Biochemist: The target is a bacterial methylmalonyl-CoA epimerase: MKINKVDHISVAVKDLDAAREVWEPLLGKDGPDDEFADESEHIRVARYQLGEVAIELLQSTVADGEVAKFIKAQGEGVMLVSFGVDNTRESIGELKDREYPTIGGVRTFRDNDICFIHPKQMSGVLVELKSKKSDAPVSSTVDADADAATNYGDNNDYDDNNNDDETFDTINDKG

The starting design is a 64-residue minibinder: DKAEFKGMTMEELKAAYKKYEAELKAGKLSAEEAKEARKKLRAILMVMLEIDPDFKDFDWIYEQ

Predicted starting complex, target first:
Amino acid sequence: MKINKVDHISVAVKDLDAAREVWEPLLGKDGPDDEFADESEHIRVARYQLGEVAIELLQSTVADGEVAKFIKAQGEGVMLVSFGVDNTRESIGELKDREYPTIGGVRTFRDNDICFIHPKQMSGVLVELKSKKSDAPVSSTVDADADAATNYGDNNDYDDNNNDDETFDTINDKG
Amino acid sequence: DKAEFKGMTMEELKAAYKKYEAELKAGKLSAEEAKEARKKLRAILMVMLEIDPDFKDFDWIYEQ
Repeated sequence: MKINKVDHISVAVKDLDAAREVWEPLLGKDGPDDEFADESEHIRVARYQLGEVAIELLQSTVADGEVAKFIKAQGEGVMLVSFGVDNTRESIGELKDREYPTIGGVRTFRDNDICFIHPKQMSGVLVELKSKKSDAPVSSTVDADADAATNYGDNNDYDDNNNDDETFDTINDKG
Repeated sequence: DKAEFKGMTMEELKAAYKKYEAELKAGKLSAEEAKEARKKLRAILMVMLEIDPDFKDFDWIYEQ
């Protein structure tokens, strides 16, 4: 596995509109380079591209979402770092061989394969690995060409989704 | 490493994690002892994720 870049750093904020007023003048931006709300993930995101690395401001849209839980425990601040890799599906296998605690399996989000390393082993940071989808058709995902690709965790469901038995433990399957 | 924690319930694993985490936070371990404690924390997490592959209870992660 090779880390090719830091793709983005995500900052959890209570109020995205208020945070933009503070961040955008610092970053020299007049609005985000990409902005979306994802009802299935209960987040609003503003992305600011700064060369090869982006800053993302993340707000929960519900009181008990992941971003809201982070803020409740830690306050506003850096929640996630995303690294670009060549192939996320290969990388998660290597992570498991090297005993990094991964959360779930590979997921597809907005034309990318992503996986996560548990924050307890990563200094409290949710670490994401990310690559463009490499095992799907190069056209859009299963969605209607939109960026509303599979935000729900169905990227392992097609493989016999009883707890991701093939993405994790070699002994249990006797493969 | 994981063998020590296999067979524990999630509640027992959380308690074991808290024990080693507290030992590290106290700052009284030698470098070798701290390395061993970090190996145990990793093993506990791996077993937790075998029980519940989507385990990421942020209330637990950040409130301990």

Where do they meet?

Structural biologist: The binder's second helix lies against target E99, P101, H118 and Q121, and its first helix reaches target K120. A loop leads to its third helix, which meets target E66, K69, F70, M79 and P119. All structures and outcomes here are computed, with no experimental confirmation.

Biochemist: The first trial is E50I, in the binder's second helix. Does it improve binding?

Structural biologist: No, predicted binding is about the same. Neither side chain makes a lasting target contact. The starting design remains the parent, the best so far, on which each trial builds.

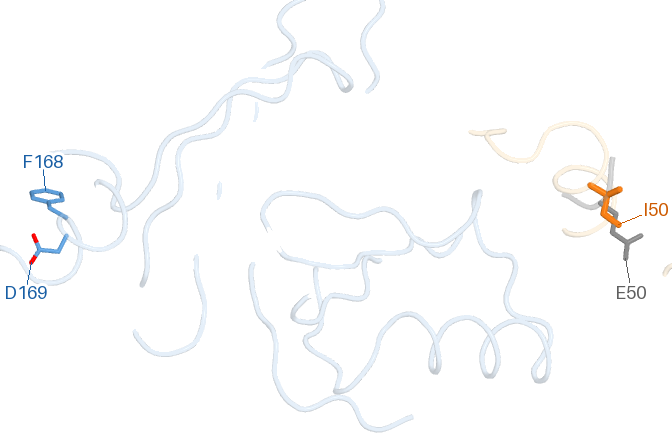
Binder E50I with target F168 and D169; old side chains are gray, new ones orange and target residues blue. Here and below, any dashes link polar atoms that lie close in one sampled model; only those that persist from model to model count as bonds in the text.

Biochemist: How does K56I, in the loop before the third helix, alter recognition?

Structural biologist: Predicted recognition improves greatly, making this the parent. Lysine lay against target E66 and I103; isoleucine meets target P119 as the binder shifts, and binder W60 gains a backbone hydrogen bond to target K120. A branched hydrocarbon may suit the proline ring better than a flexible, charged chain.

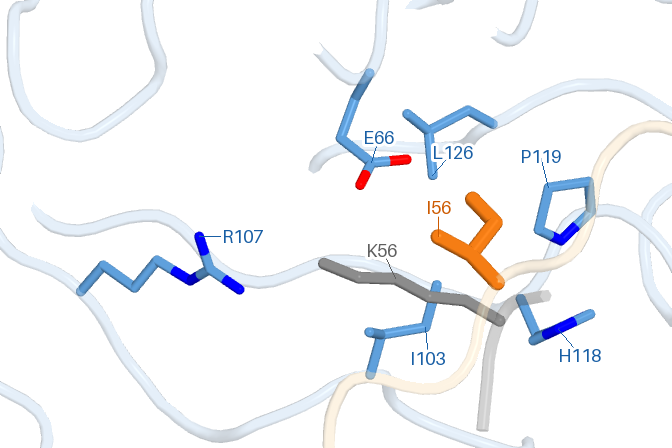
Binder K56I with target E66, I103, H118 and P119.

Biochemist: Would R42A with W60Y, in the second and third helices, be preferred over the parent?

Structural biologist: No, the parent is predicted to bind far better. Its R42 forms a salt bridge with target E99, and its W60 rests against target K120. The variant cannot be placed reliably, and I cannot separate the two mutations' effects.

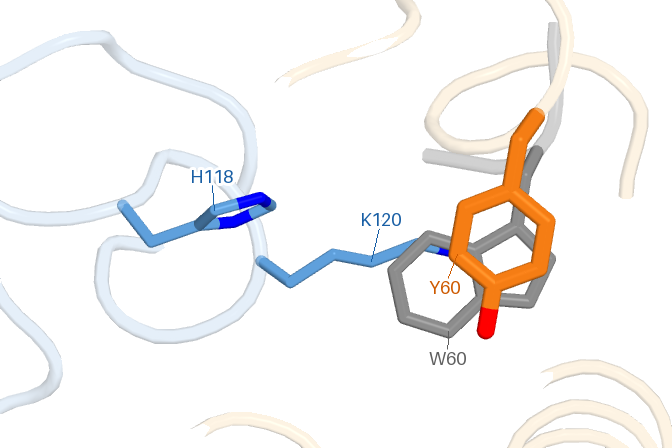
Binder W60Y with target H118 and K120.

Biochemist: Judge F5N, near the binder's N-terminus, with L49K in its second helix. Does binding drop?

Structural biologist: Yes, predicted binding drops sharply, leaving no dependable pose. Binder F5 has no stable target contact, while L49 nestles against target P101, I103 and H118. Putting a charge into that largely nonpolar patch is the likelier problem, though the pair leaves this unproven.

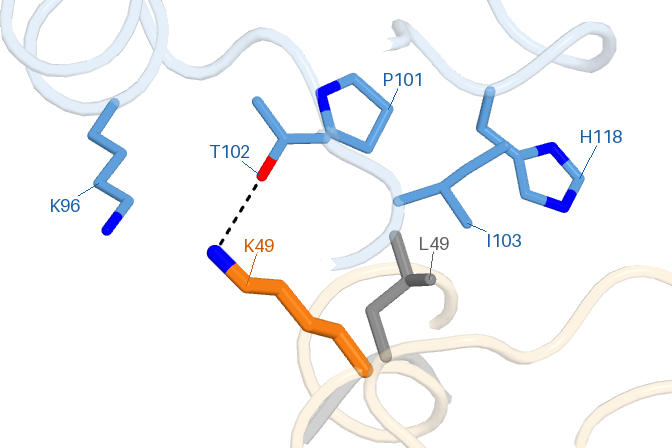
Binder L49K with target P101, I103 and H118.

Biochemist: Does F58L, in the third helix, push affinity up or down?

Structural biologist: Far down, in the prediction. The phenylalanine lies against target K69, F70 and M79. With leucine the binder's placement is uncertain, so I can only infer that a smaller, nonaromatic side chain fills this site poorly.

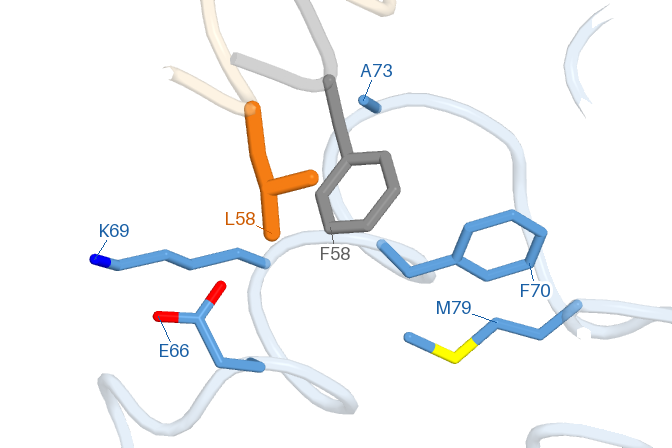
Binder F58L with target K69, F70 and M79.

Biochemist: Does K6N, near the N-terminus, with L49F reduce the binder's hold?

Structural biologist: Yes, the modelled hold is reduced. Binder position 6 has no regular partner either way. F49 keeps leucine's contacts and adds target T102, but binder F55 and W60 lose their backbone hydrogen bonds to target H118 and K120. The bigger ring may unseat its neighbours.

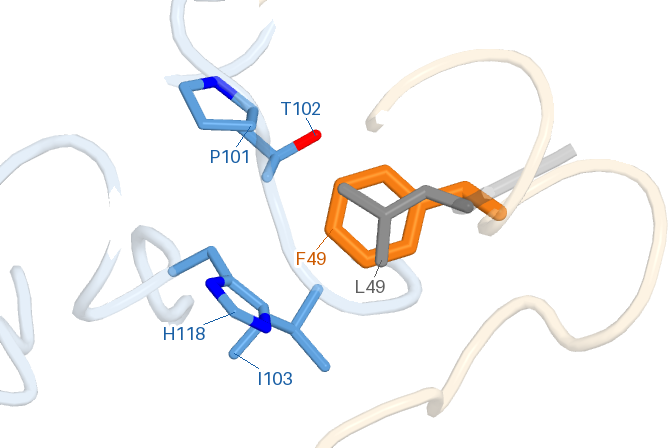
Binder L49F with target P101, T102, I103 and H118.

Biochemist: Is the loop mutation D54E an improvement?

Structural biologist: No, computed binding is neither better nor worse, so the parent stays. The pose shifts, but either acid forms a salt bridge with target R107, and the extra length seems to add little here.

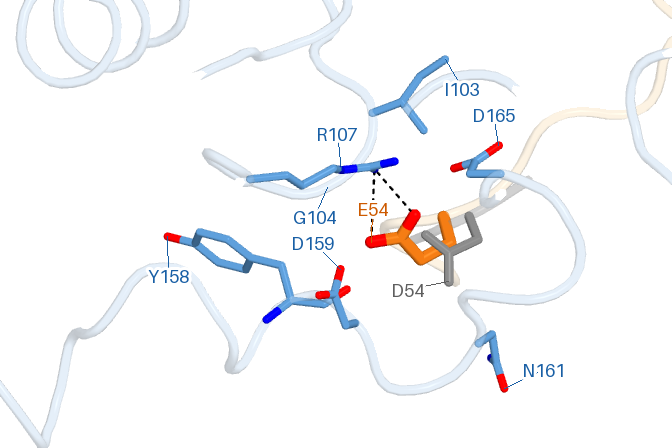
Binder D54E with target I103, G104 and R107.

Biochemist: How do F58W and I61V, both in the third helix, alter recognition?

Structural biologist: Predicted recognition improves, and both carry forward. Binder W58 retains target K69, F70 and M79, adds P119 and L126, and hydrogen bonds to E66. Binder V61 keeps the backbone hydrogen bond to target K120 but leaves H118, which binder W60 now touches. In the shifted pose, binder I56 also reaches target E66 and I103. Tryptophan's broad ring and hydrogen-bond donor plausibly help, though valine may contribute.

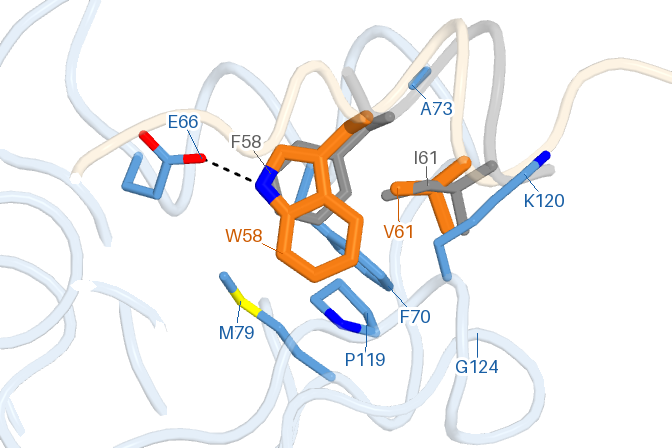
Binder F58W and I61V with target E66, F70, M79, P119 and K120.

Biochemist: Would the reversal I56K be preferred over this parent?

Structural biologist: No, the parent is expected to bind better. Lysine gains a salt bridge to target E66 and a backbone hydrogen bond to H118, but gives up target I103 and F168. Both comparisons at this position suggest that nonpolar packing is worth more than the charge.

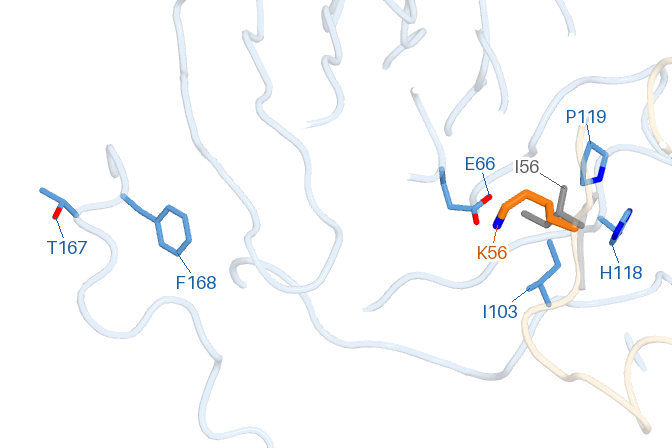
Binder I56K with target E66, I103, H118, P119 and F168.

Biochemist: Judge F55L, next door in the loop. Does binding drop?

Structural biologist: Yes, predicted binding drops. The backbone hydrogen bond to target H118 survives, so this residue's own contacts don't explain it. Binder I56 loses target E66 and P119, suggesting that phenylalanine helps shape the loop.

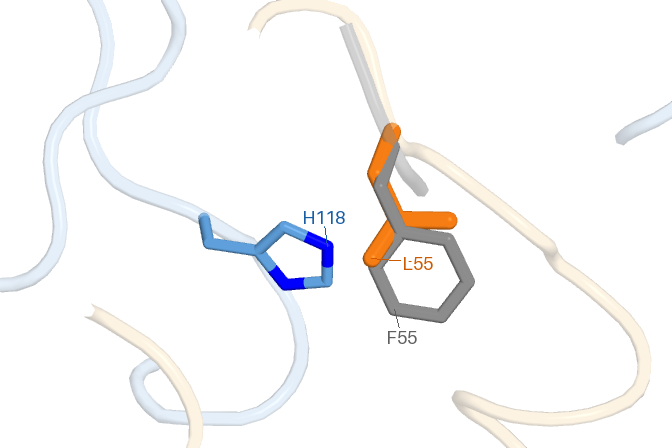
Binder F55L with target H118.

Biochemist: Do R42E and V61A together move affinity up or down?

Structural biologist: Predicted affinity falls steeply. Binder E42 still touches target E99, but like charges replace the salt bridge. Binder A61 stays against target P119 and K120 yet loses its backbone hydrogen bond to the latter. Repulsion, looser seating or both could be responsible.

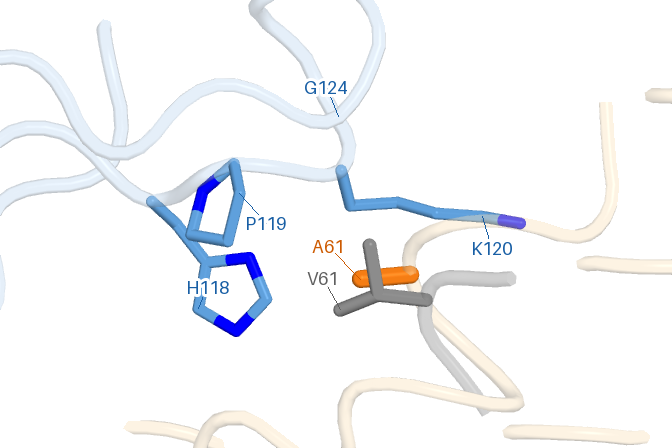
Binder V61A with target H118, P119 and K120.

Biochemist: Do L45A and E50D, in the second helix, loosen the hold?

Structural biologist: No, the modelled hold is essentially unaffected, and the parent stays. Alanine keeps target P101 while losing H118 and Q121, and binder position 50 still lacks a steady partner. Binder I56 gains a backbone hydrogen bond to target H118, which may compensate.

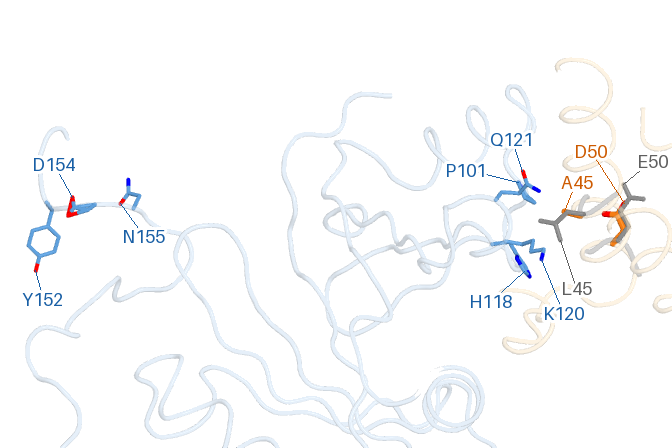
Binder L45A and E50D with target P101, H118 and Q121.

Biochemist: Does Y62T, in the third helix, improve binding?

Structural biologist: No, it is a predicted regression. Tyrosine lies against target F70, Q74 and G124 and hydrogen bonds to the G124 backbone. Threonine keeps only target Q74. It too has a hydroxyl, but presumably lacks the reach.

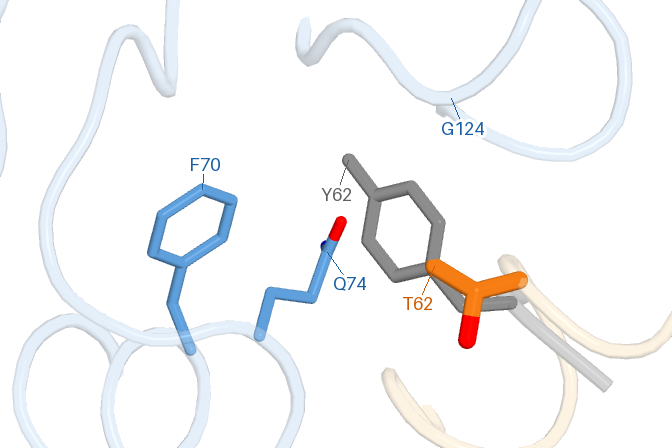
Binder Y62T with target F70, Q74 and G124.

Biochemist: What do I56A and W58D do to recognition?

Structural biologist: Predicted recognition worsens greatly. Binder A56 retains only target I103, and D58 keeps none of tryptophan's contacts. The binder shifts and loses its salt bridges to target E99 and K120. Both mutations remove nonpolar surface, and aspartate probably sits badly near target E66.

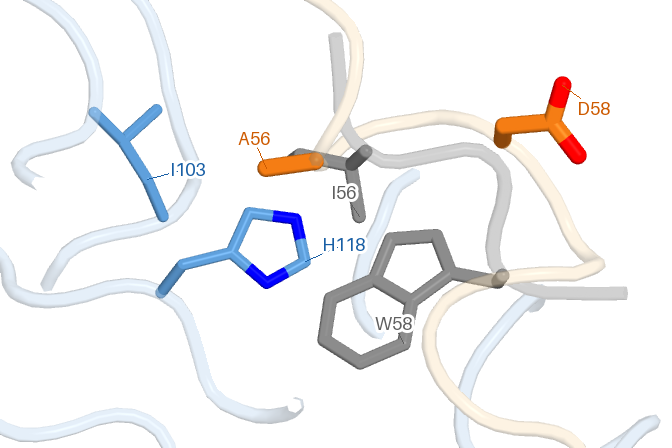
Binder I56A and W58D with target I103 and H118, the old binder overlaid on the new pose.

Biochemist: Would K6R with Y17M, in the first helix, be preferred over the parent?

Structural biologist: No, the parent's predicted binding is far better. Binder position 6 remains unengaged. M17 still touches target K120 but loses tyrosine's hydrogen bond to target Q121, and binder V61 loses its backbone bond to target K120. The tyrosine may steady the wider interface, although K6R cannot be excluded.

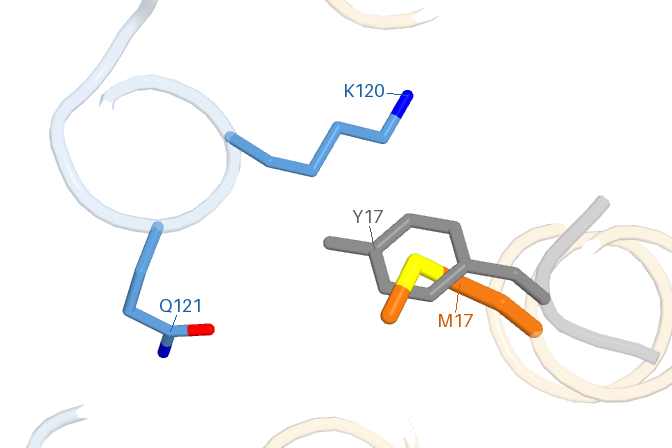
Binder Y17M with target K120 and Q121.

Biochemist: Judge M46N, in the second helix, with D54E. Does binding drop?

Structural biologist: No, predicted binding climbs, and both mutations are kept. Methionine lay against target E99 and P101; asparagine keeps the proline contact and hydrogen bonds to the E99 backbone, while binder R42 loses its salt bridge. Binder D54 only grazes the target in this parent, whereas E54 forms a salt bridge with target R107. D54E alone was neutral in an earlier parent that already had that bridge, so either mutation could matter here.

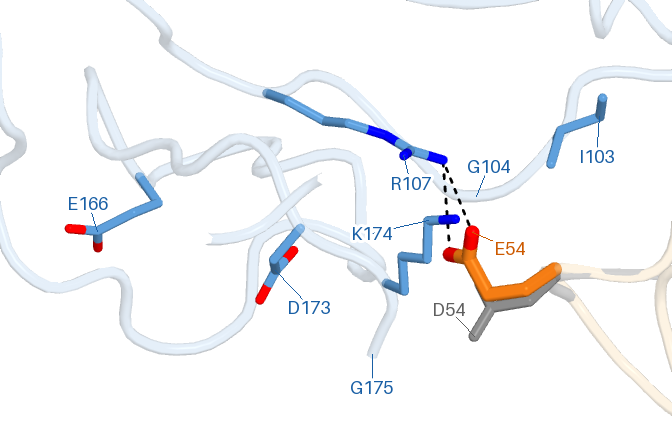
Binder D54E with target I103, G104 and R107.

Biochemist: Which design is best overall?

Structural biologist: That one, carrying M46N, D54E, K56I, F58W and I61V. Its interface is confidently modelled, and it is predicted to bind far better than the start: DKAEFKGMTMEELKAAYKKYEAELKAGKLSAEEAKEARKKLRAILNVMLEIDPEFIDWDWVYEQ

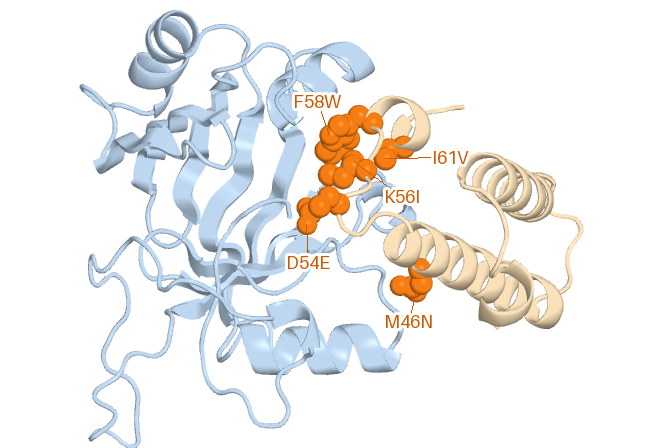
The final complex, with the target pale blue, the binder pale orange and side chains changed from the start as orange spheres.

Biochemist: What does this target want from a binder?

Structural biologist: The predictions favor a large aromatic at binder position 58 against target F70 and M79, isoleucine at 56 beside target P119, and leucine at 49 over target P101 and I103. Binder F55 and W60, with valine or isoleucine at 61, supply backbone hydrogen bonds to target H118 and K120.

Around that centre, they favor binder tyrosines at 17 and 62, hydrogen bonding to target Q121 and G124, and asparagine at 46 together with glutamate at 54, reaching target E99 and R107. Binder positions 45 and 50 appear more tolerant.

They argue against shrinking binder residues 55, 58 or 62, or putting lysine at 56. With less certainty, because these mutations came in pairs, they also disfavor lysine or phenylalanine at 49, alanine or glutamate at 42, alanine at 56 or 61, tyrosine at 60 and methionine at 17.